Biochemist: The target is ribosome-binding factor A from an unclassified member of the Parcubacteria group: MSNVPSYLSFEPTAQPSHRKERVAHAVKEALVTILQKESVLESAAMMTITKVVVSDDYQWADMWVSVYPFSHTDEVIEELQSQIMFLQKELNKKVPMRHTPKLRFHADTTSHDKEAASKKIAELIEGDESA

The starting minibinder is: SDEYEIVLAAIYPEAAKYMERHRPKKLILDIDVDEDGMRFRLSIDGEVEEFTAKDAVDGYRKVKRRLSQ

Folding the sequences together gives this model.
Amino acid sequence: MSNVPSYLSFEPTAQPSHRKERVAHAVKEALVTILQKESVLESAAMMTITKVVVSDDYQWADMWVSVYPFSHTDEVIEELQSQIMFLQKELNKKVPMRHTPKLRFHADTTSHDKEAASKKIAELIEGDESA
Amino acid sequence: SDEYEIVLAAIYPEAAKYMERHRPKKLILDIDVDEDGMRFRLSIDGEVEEFTAKDAVDGYRKVKRRLSQ
């Protein structure tokens, strides 16, 4: 395993794949905290970060975002992108890395086809409660 | 993965009802799953509430209870 220069003071003892997953988790946690605390979104919508993928060279963090209502998806992604420099600055403060991955936002549309099915599933869960 | 998607999809109608009644500017849900259970963090206009849950159904019910207020 090649050594990182000493000014990159974190070298995990785990396998490389585990390091990418830990970095992805740390980025997600930090960004969720930033978004929950800061007023960066103007759309009346719900959002959830559903997946984070860190590139093999750790230069990029691809953030997949689910948005509801689904019709607001492009608007929310555009709002996140328009604030990318602010979000990146806040992320760099919160993640204890010398070189924090750069953020890229993507719409997670996997649930768009499942809206009707999700209502049926929720009804089944509620039915088990007999409320 | 299916469990995560099911819970998120089931929460959407409850979030829609909440947004119609209260008109929040921002609603963020974070779901974190580990080997011991699930952690739900619901942020409404910057105010964060956290719910621990033993499984997806437990988590859904707790989030729905909050969104029903």

Structural biologist: All structures and binding effects here are computed predictions that only experiments could confirm.

Biochemist: What does L27I/I28T do to the binder?

Structural biologist: It scores below the starting design, which remains the parent. Binder Ile27 keeps leucine's backbone pairing with target Ala45 and Met47. Binder Ile28 lies against target Leu35, Gln36 and Met47, whereas threonine hydrogen-bonds to Gln36 and loses Leu35. Reduced hydrophobic packing may be the cost, though the edits aren't separated.

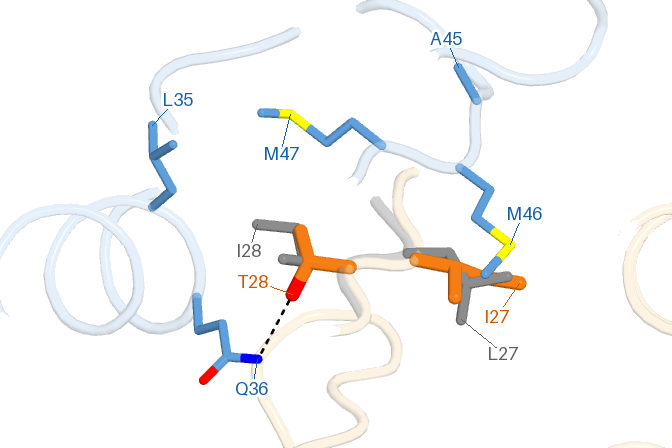
L27I/I28T near target Leu35, Gln36 and Met47, with old side chains gray, new ones orange and target residues blue. Throughout, dashed lines are the polar contacts of just the one model drawn; the description keeps to bonds found in a majority of the models.

Biochemist: And Y12Q/L27I?

Structural biologist: That mutant ranks better and becomes the parent. In the binder's first helix, Gln12 keeps tyrosine's contacts with target Met46, Tyr68 and Ser66, gives up Phe70 and adds a hydrogen bond to Ser111. A flexible amide may suit this partly polar patch. Position 27 keeps its contacts, but isoleucine could still contribute.

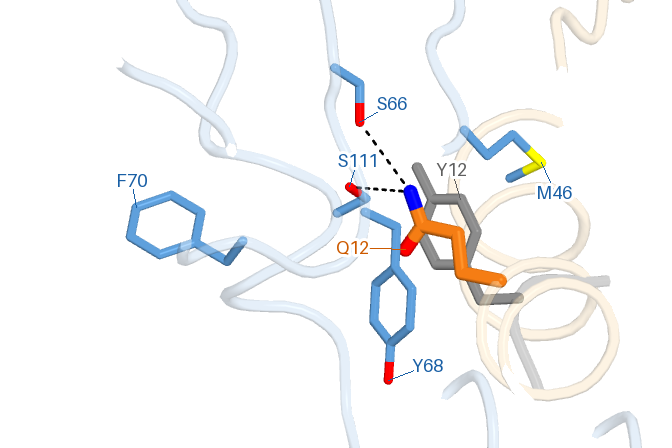
Y12Q among target Met46, Ser66, Tyr68, Phe70 and Ser111.

Biochemist: What about V57I, in the second helix?

Structural biologist: It ranks about level, so the parent stays. Either side chain rests on target Ile125, and the extra carbon finds no new partner.

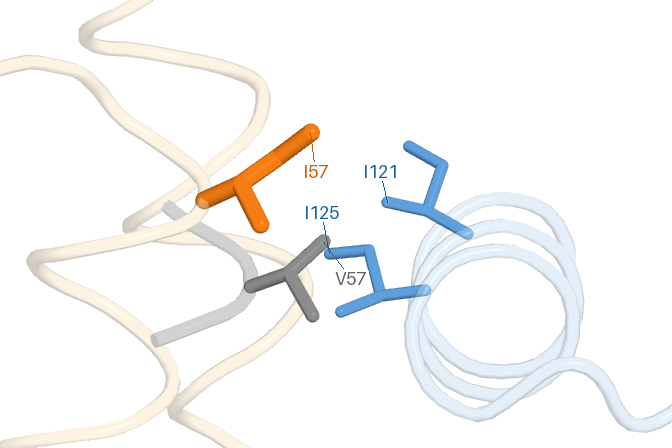
V57I beside target Ile121 and Ile125.

Biochemist: How does A15V/M19S fare?

Structural biologist: It scores much like the parent and isn't kept. Binder Val15 reaches target Tyr68 as well as Met46, but Ser19 loses methionine's contact with target Ala45, and binder Gln12 leaves Met46. Gains and losses along the first helix may cancel.

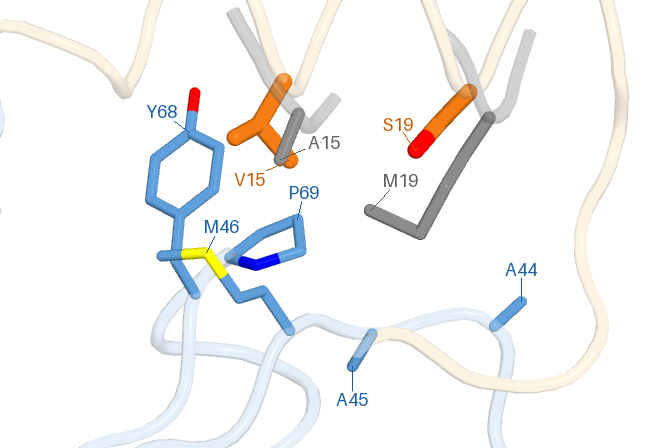
A15V/M19S near target Ala45, Met46 and Tyr68.

Biochemist: And D2S/A15E?

Structural biologist: The calculation disfavors it. Binder Asp2 only grazes target Lys114, so serine has little contact to lose. Glu15 puts a charge against target Met46 and Tyr68, where shedding water is probably costly. The binder also loses Glu5's salt bridge to target Lys114 and Ile6's packing against target Ile121.

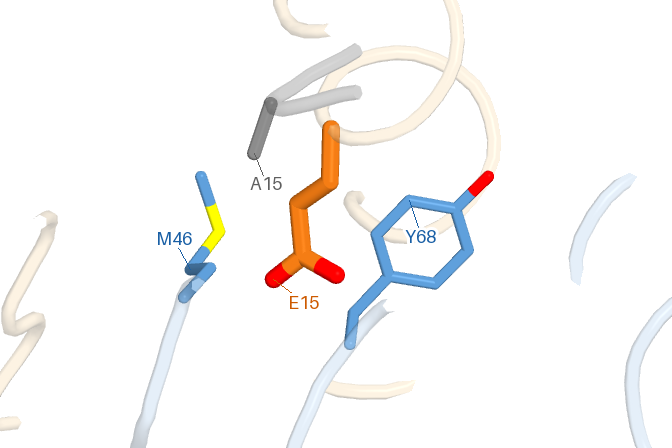
A15E beside target Met46 and Tyr68.

Biochemist: What happens with L29H/Y60F?

Structural biologist: The modelled interface deteriorates sharply. In the binder's first strand, His29 still touches target Met46 and pairs with Met47, while binder Phe60 meets target Ile125 as tyrosine does. The contacts don't explain the drop, though polar histidine may be a poor substitute for leucine beside Met46.

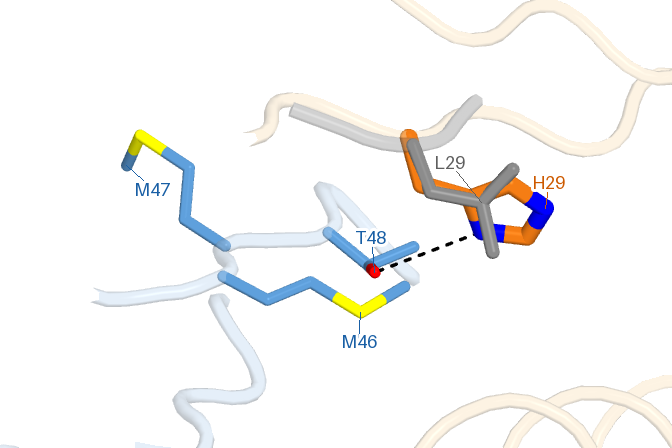
L29H alongside target Met46, Met47 and Thr48.

Biochemist: Where does E5Q/A15L land?

Structural biologist: About even with the parent, which stays. Binder Gln5 trades the salt bridge with target Lys114 for a hydrogen bond to Asp108. Binder Leu15 adds target Tyr68, but binder Gln12 again loses target Met46, so a larger residue at 15 may just redistribute packing.

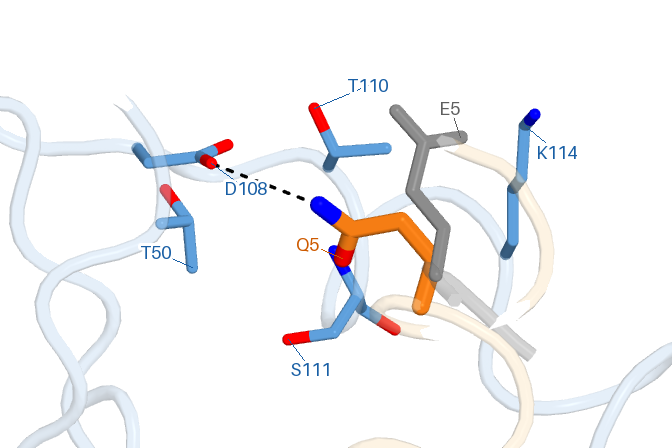
E5Q near target Asp108, Thr110 and Lys114.

Biochemist: What about K26R/A56I?

Structural biologist: The ranking hardly moves, and neither edit is kept. In the binder's loop, Arg26 lies against target Ser39 and Leu41 but lacks lysine's hydrogen bonds to the backbone of target Leu35 and Glu38. Binder position 56 has no consistent target partner either way.

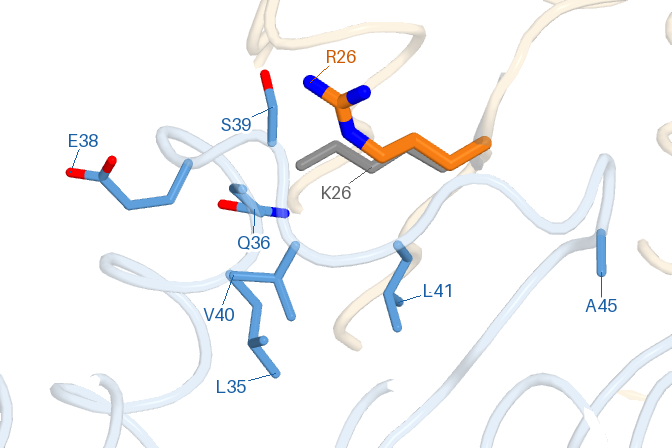
K26R near target Leu35, Glu38, Ser39 and Leu41.

Biochemist: And D58E?

Structural biologist: The calculation has no real preference, so the parent stands. Neither acid makes a lasting contact with the target from this spot on the second helix.

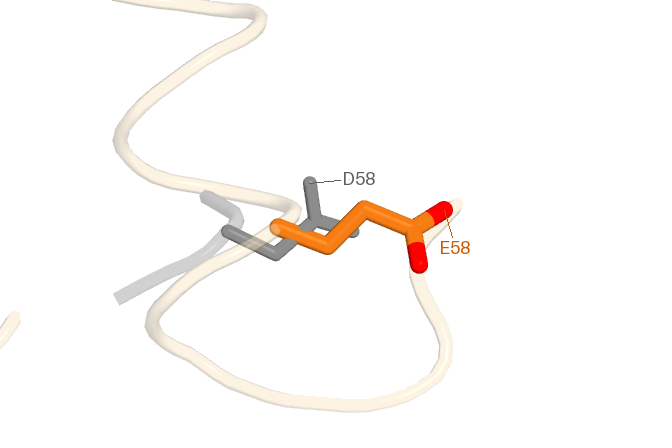
D58E, with no target residue near enough to show.

Biochemist: How does I28R/R41G compare?

Structural biologist: It scores far below the parent. Binder Arg28 brings a charge against hydrophobic target Leu35 and Met47 and loses the packing on Gln36. Gly41 removes a salt bridge to target Glu29 and may loosen the binder's second strand. Either edit could be responsible.

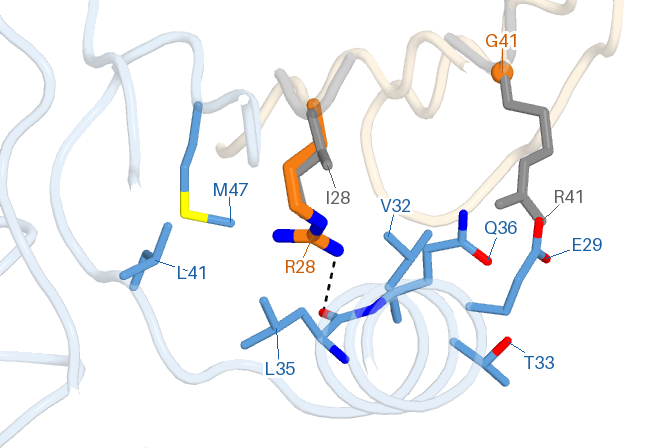
I28R/R41G near target Glu29, Leu35, Gln36 and Met47.

Biochemist: What does L29H do alone?

Structural biologist: It ranks far worse, with no reliable binding pose predicted. This edit therefore suffices for a large drop without Y60F. I infer that binder Leu29's nonpolar packing against target Met46 supports the adjacent backbone pairing.

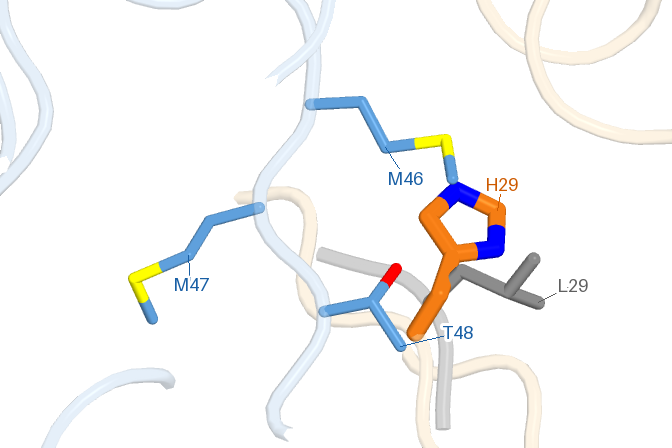
L29H as a single edit, with target Met46, Met47 and Thr48.

Biochemist: And I31Y/R41K?

Structural biologist: That mutant underperforms badly in silico. Binder Tyr31 keeps the backbone hydrogen bond to target Lys28 and adds packing on Thr48. However, target Glu29 loses its salt bridges from binder positions 39 and 41, even though lysine retains the charge. Arginine's reach and shape may matter, or the bulky tyrosine may disturb the strands.

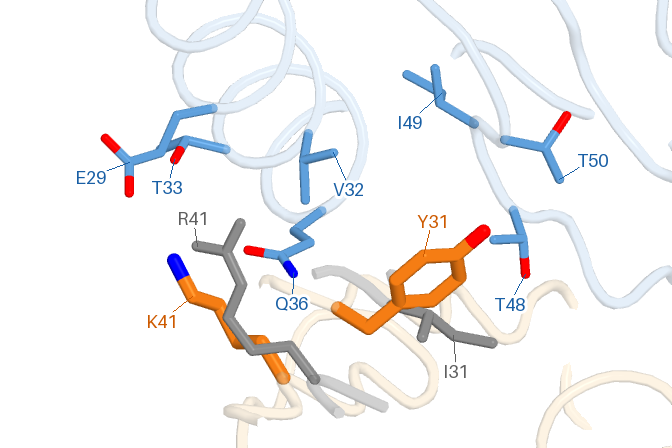
I31Y/R41K near target Glu29, Gln36 and Thr48.

Biochemist: What comes of A16G?

Structural biologist: It scores above the parent and replaces it. Binder Ala16 sits against target Tyr68, which glycine only brushes. The contacts offer no clear reason, and glycine usually destabilizes helices. Perhaps removing the methyl lets the first helix settle more comfortably beside the ring.

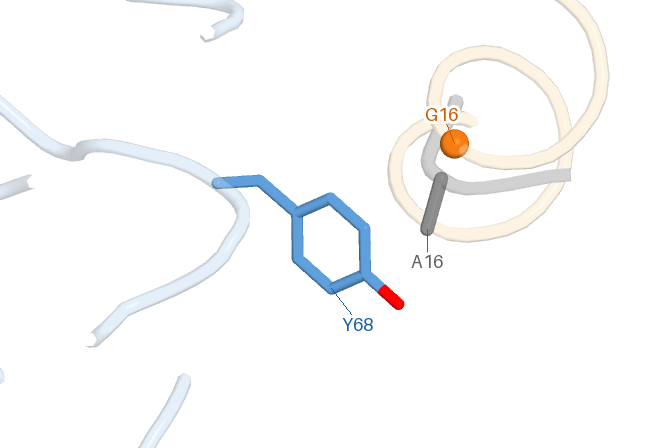
A16G beside target Tyr68.

Biochemist: How about A15P/V48F?

Structural biologist: It is strongly disfavored by the calculation, which cannot place the binder with confidence. In the parent, Ala15 touches target Met46 and Val48 touches target Gln36. Proline could distort the first helix, or phenylalanine could crowd the interface from the third strand.

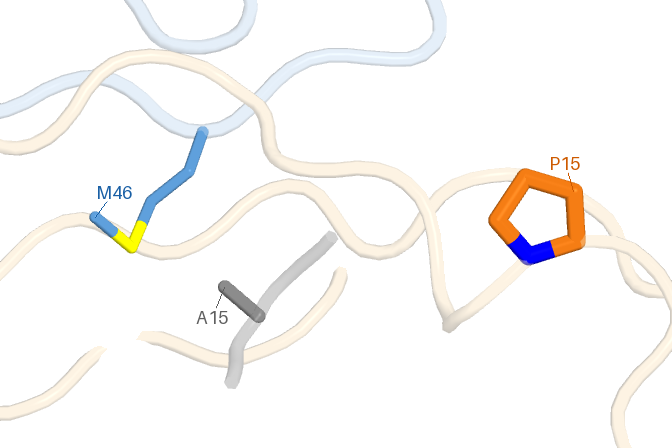
A15P overlaid on the parent's pose, beside target Met46.

Biochemist: What does the charge reversal K64E do?

Structural biologist: It roughly ties with the parent and isn't carried forward. In this comparison neither residue steadily engages the target from the second helix, which may explain the tolerance.

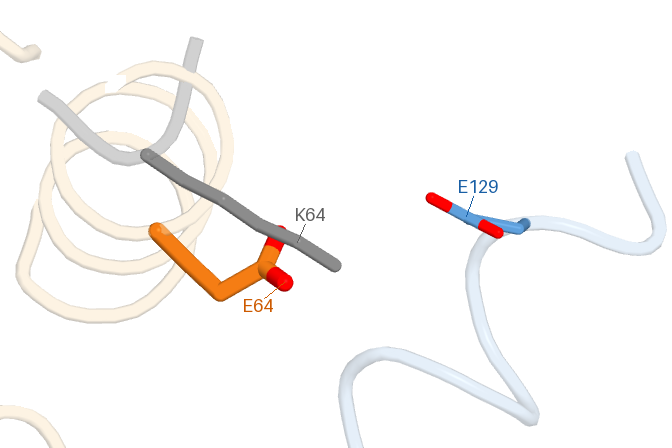
K64E near target Glu129.

Biochemist: And Y60K, on the same helix?

Structural biologist: It ranks worse. Binder Tyr60 only skims target Ile125, and lysine has no stable partner. So small a lost contact is a thin explanation, but the ring might also support the binder's own fold.

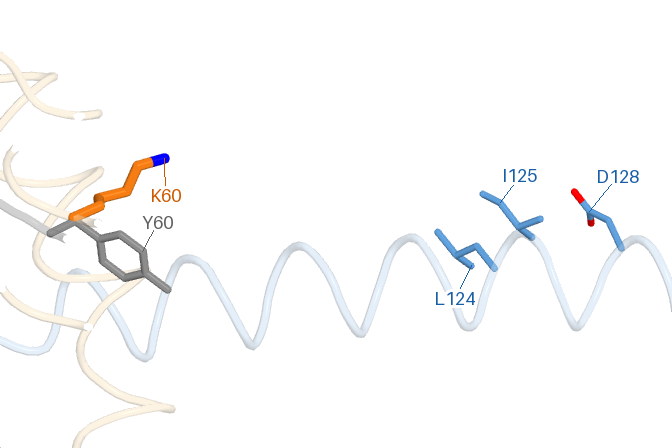
Y60K near target Leu124, Ile125 and Asp128.

Biochemist: What about I28L/S43T?

Structural biologist: It scores on a par with the parent, which stays. Binder Leu28 keeps target Leu35, Gln36 and Met47 and adds Val32. Binder Thr43 still touches target Gln36 but loses serine's hydrogen bond to its backbone. Position 28 seems to accept another aliphatic residue.

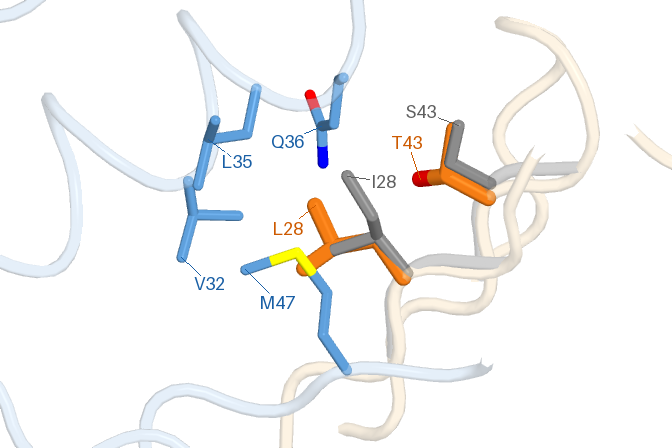
I28L/S43T among target Val32, Leu35, Gln36 and Met47.

Biochemist: How does M19L/K26N fare?

Structural biologist: The modelled interface improves, making this the parent. Binder Leu19 touches target Ala44 as well as Ala45. Where binder Lys26 makes only glancing contacts in the previous parent, Asn26 rests on target Leu41 and hydrogen-bonds to its backbone. Binder Lys25 also gains backbone pairing with target Ala44. Together the edits appear to fit the neighboring loops more closely.

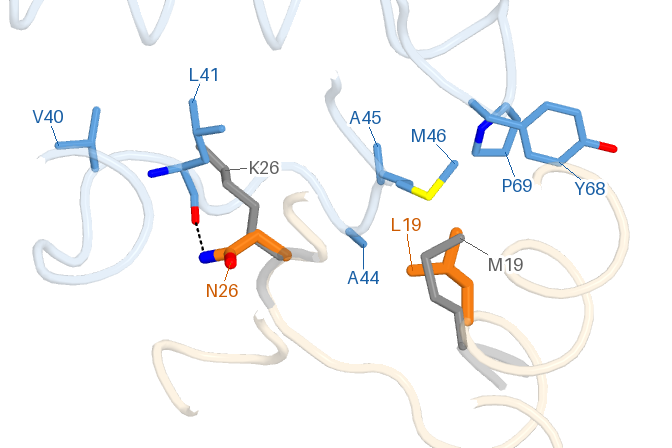
M19L/K26N near target Leu41, Ala44 and Ala45.

Biochemist: And I27Q?

Structural biologist: It falls far below the parent, and no trustworthy pose emerges. Binder Ile27 pairs with the backbone of target Ala45 and Met47 while covering Met46. Glutamine could form the same backbone bonds, so the hydrophobic side chain probably matters, for the interface or the binder's fold.

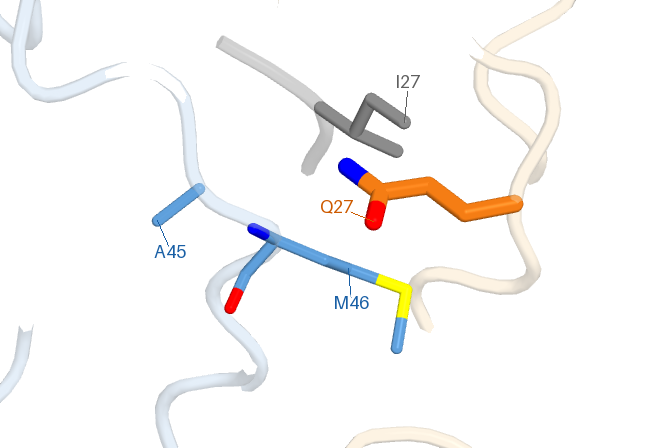
I27Q overlaid on the parent's pose, with target Ala45 and Met46.

Biochemist: Which design ranks best overall?

Structural biologist: The one carrying Y12Q/A16G/M19L/K26N/L27I. It ranks far better than the start, with a confidently predicted interface. Its sequence is: SDEYEIVLAAIQPEAGKYLERHRPKNIILDIDVDEDGMRFRLSIDGEVEEFTAKDAVDGYRKVKRRLSQ

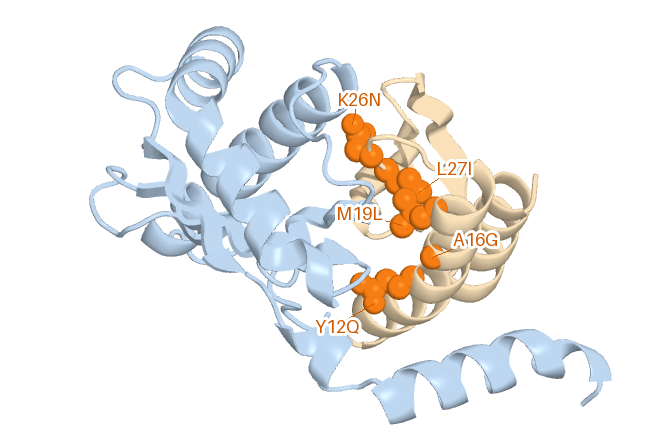
The final complex, with the target pale blue, the binder pale orange and side chains differing from the start as orange spheres.

Biochemist: So what does this target want from a binder?

Structural biologist: The predictions favor a strand that pairs with target Ala45 and Met47 and carries aliphatic side chains at binder positions 27, 28 and 29, covering target Met46, Met47 and Leu35. Beside it, they favor keeping binder Arg39 and Arg41 opposite target Glu29, although Arg41 only ever changes alongside another edit.

On the first helix, the preferred binder has Gln12 hydrogen-bonding to target Ser66, tiny Gly16 near target Tyr68, and Leu19 against target Ala44 and Ala45. Its loop offers the short amide of Asn26 to the backbone of target Leu41. Of these, only glycine's predicted benefit is isolated.

The calculations argue against polar or charged residues at binder positions 27 to 29, lysine in place of Tyr60 and, less certainly, glutamate or proline at 15. Extra bulk at 15 or 56 to 58 brings no evident predicted gain.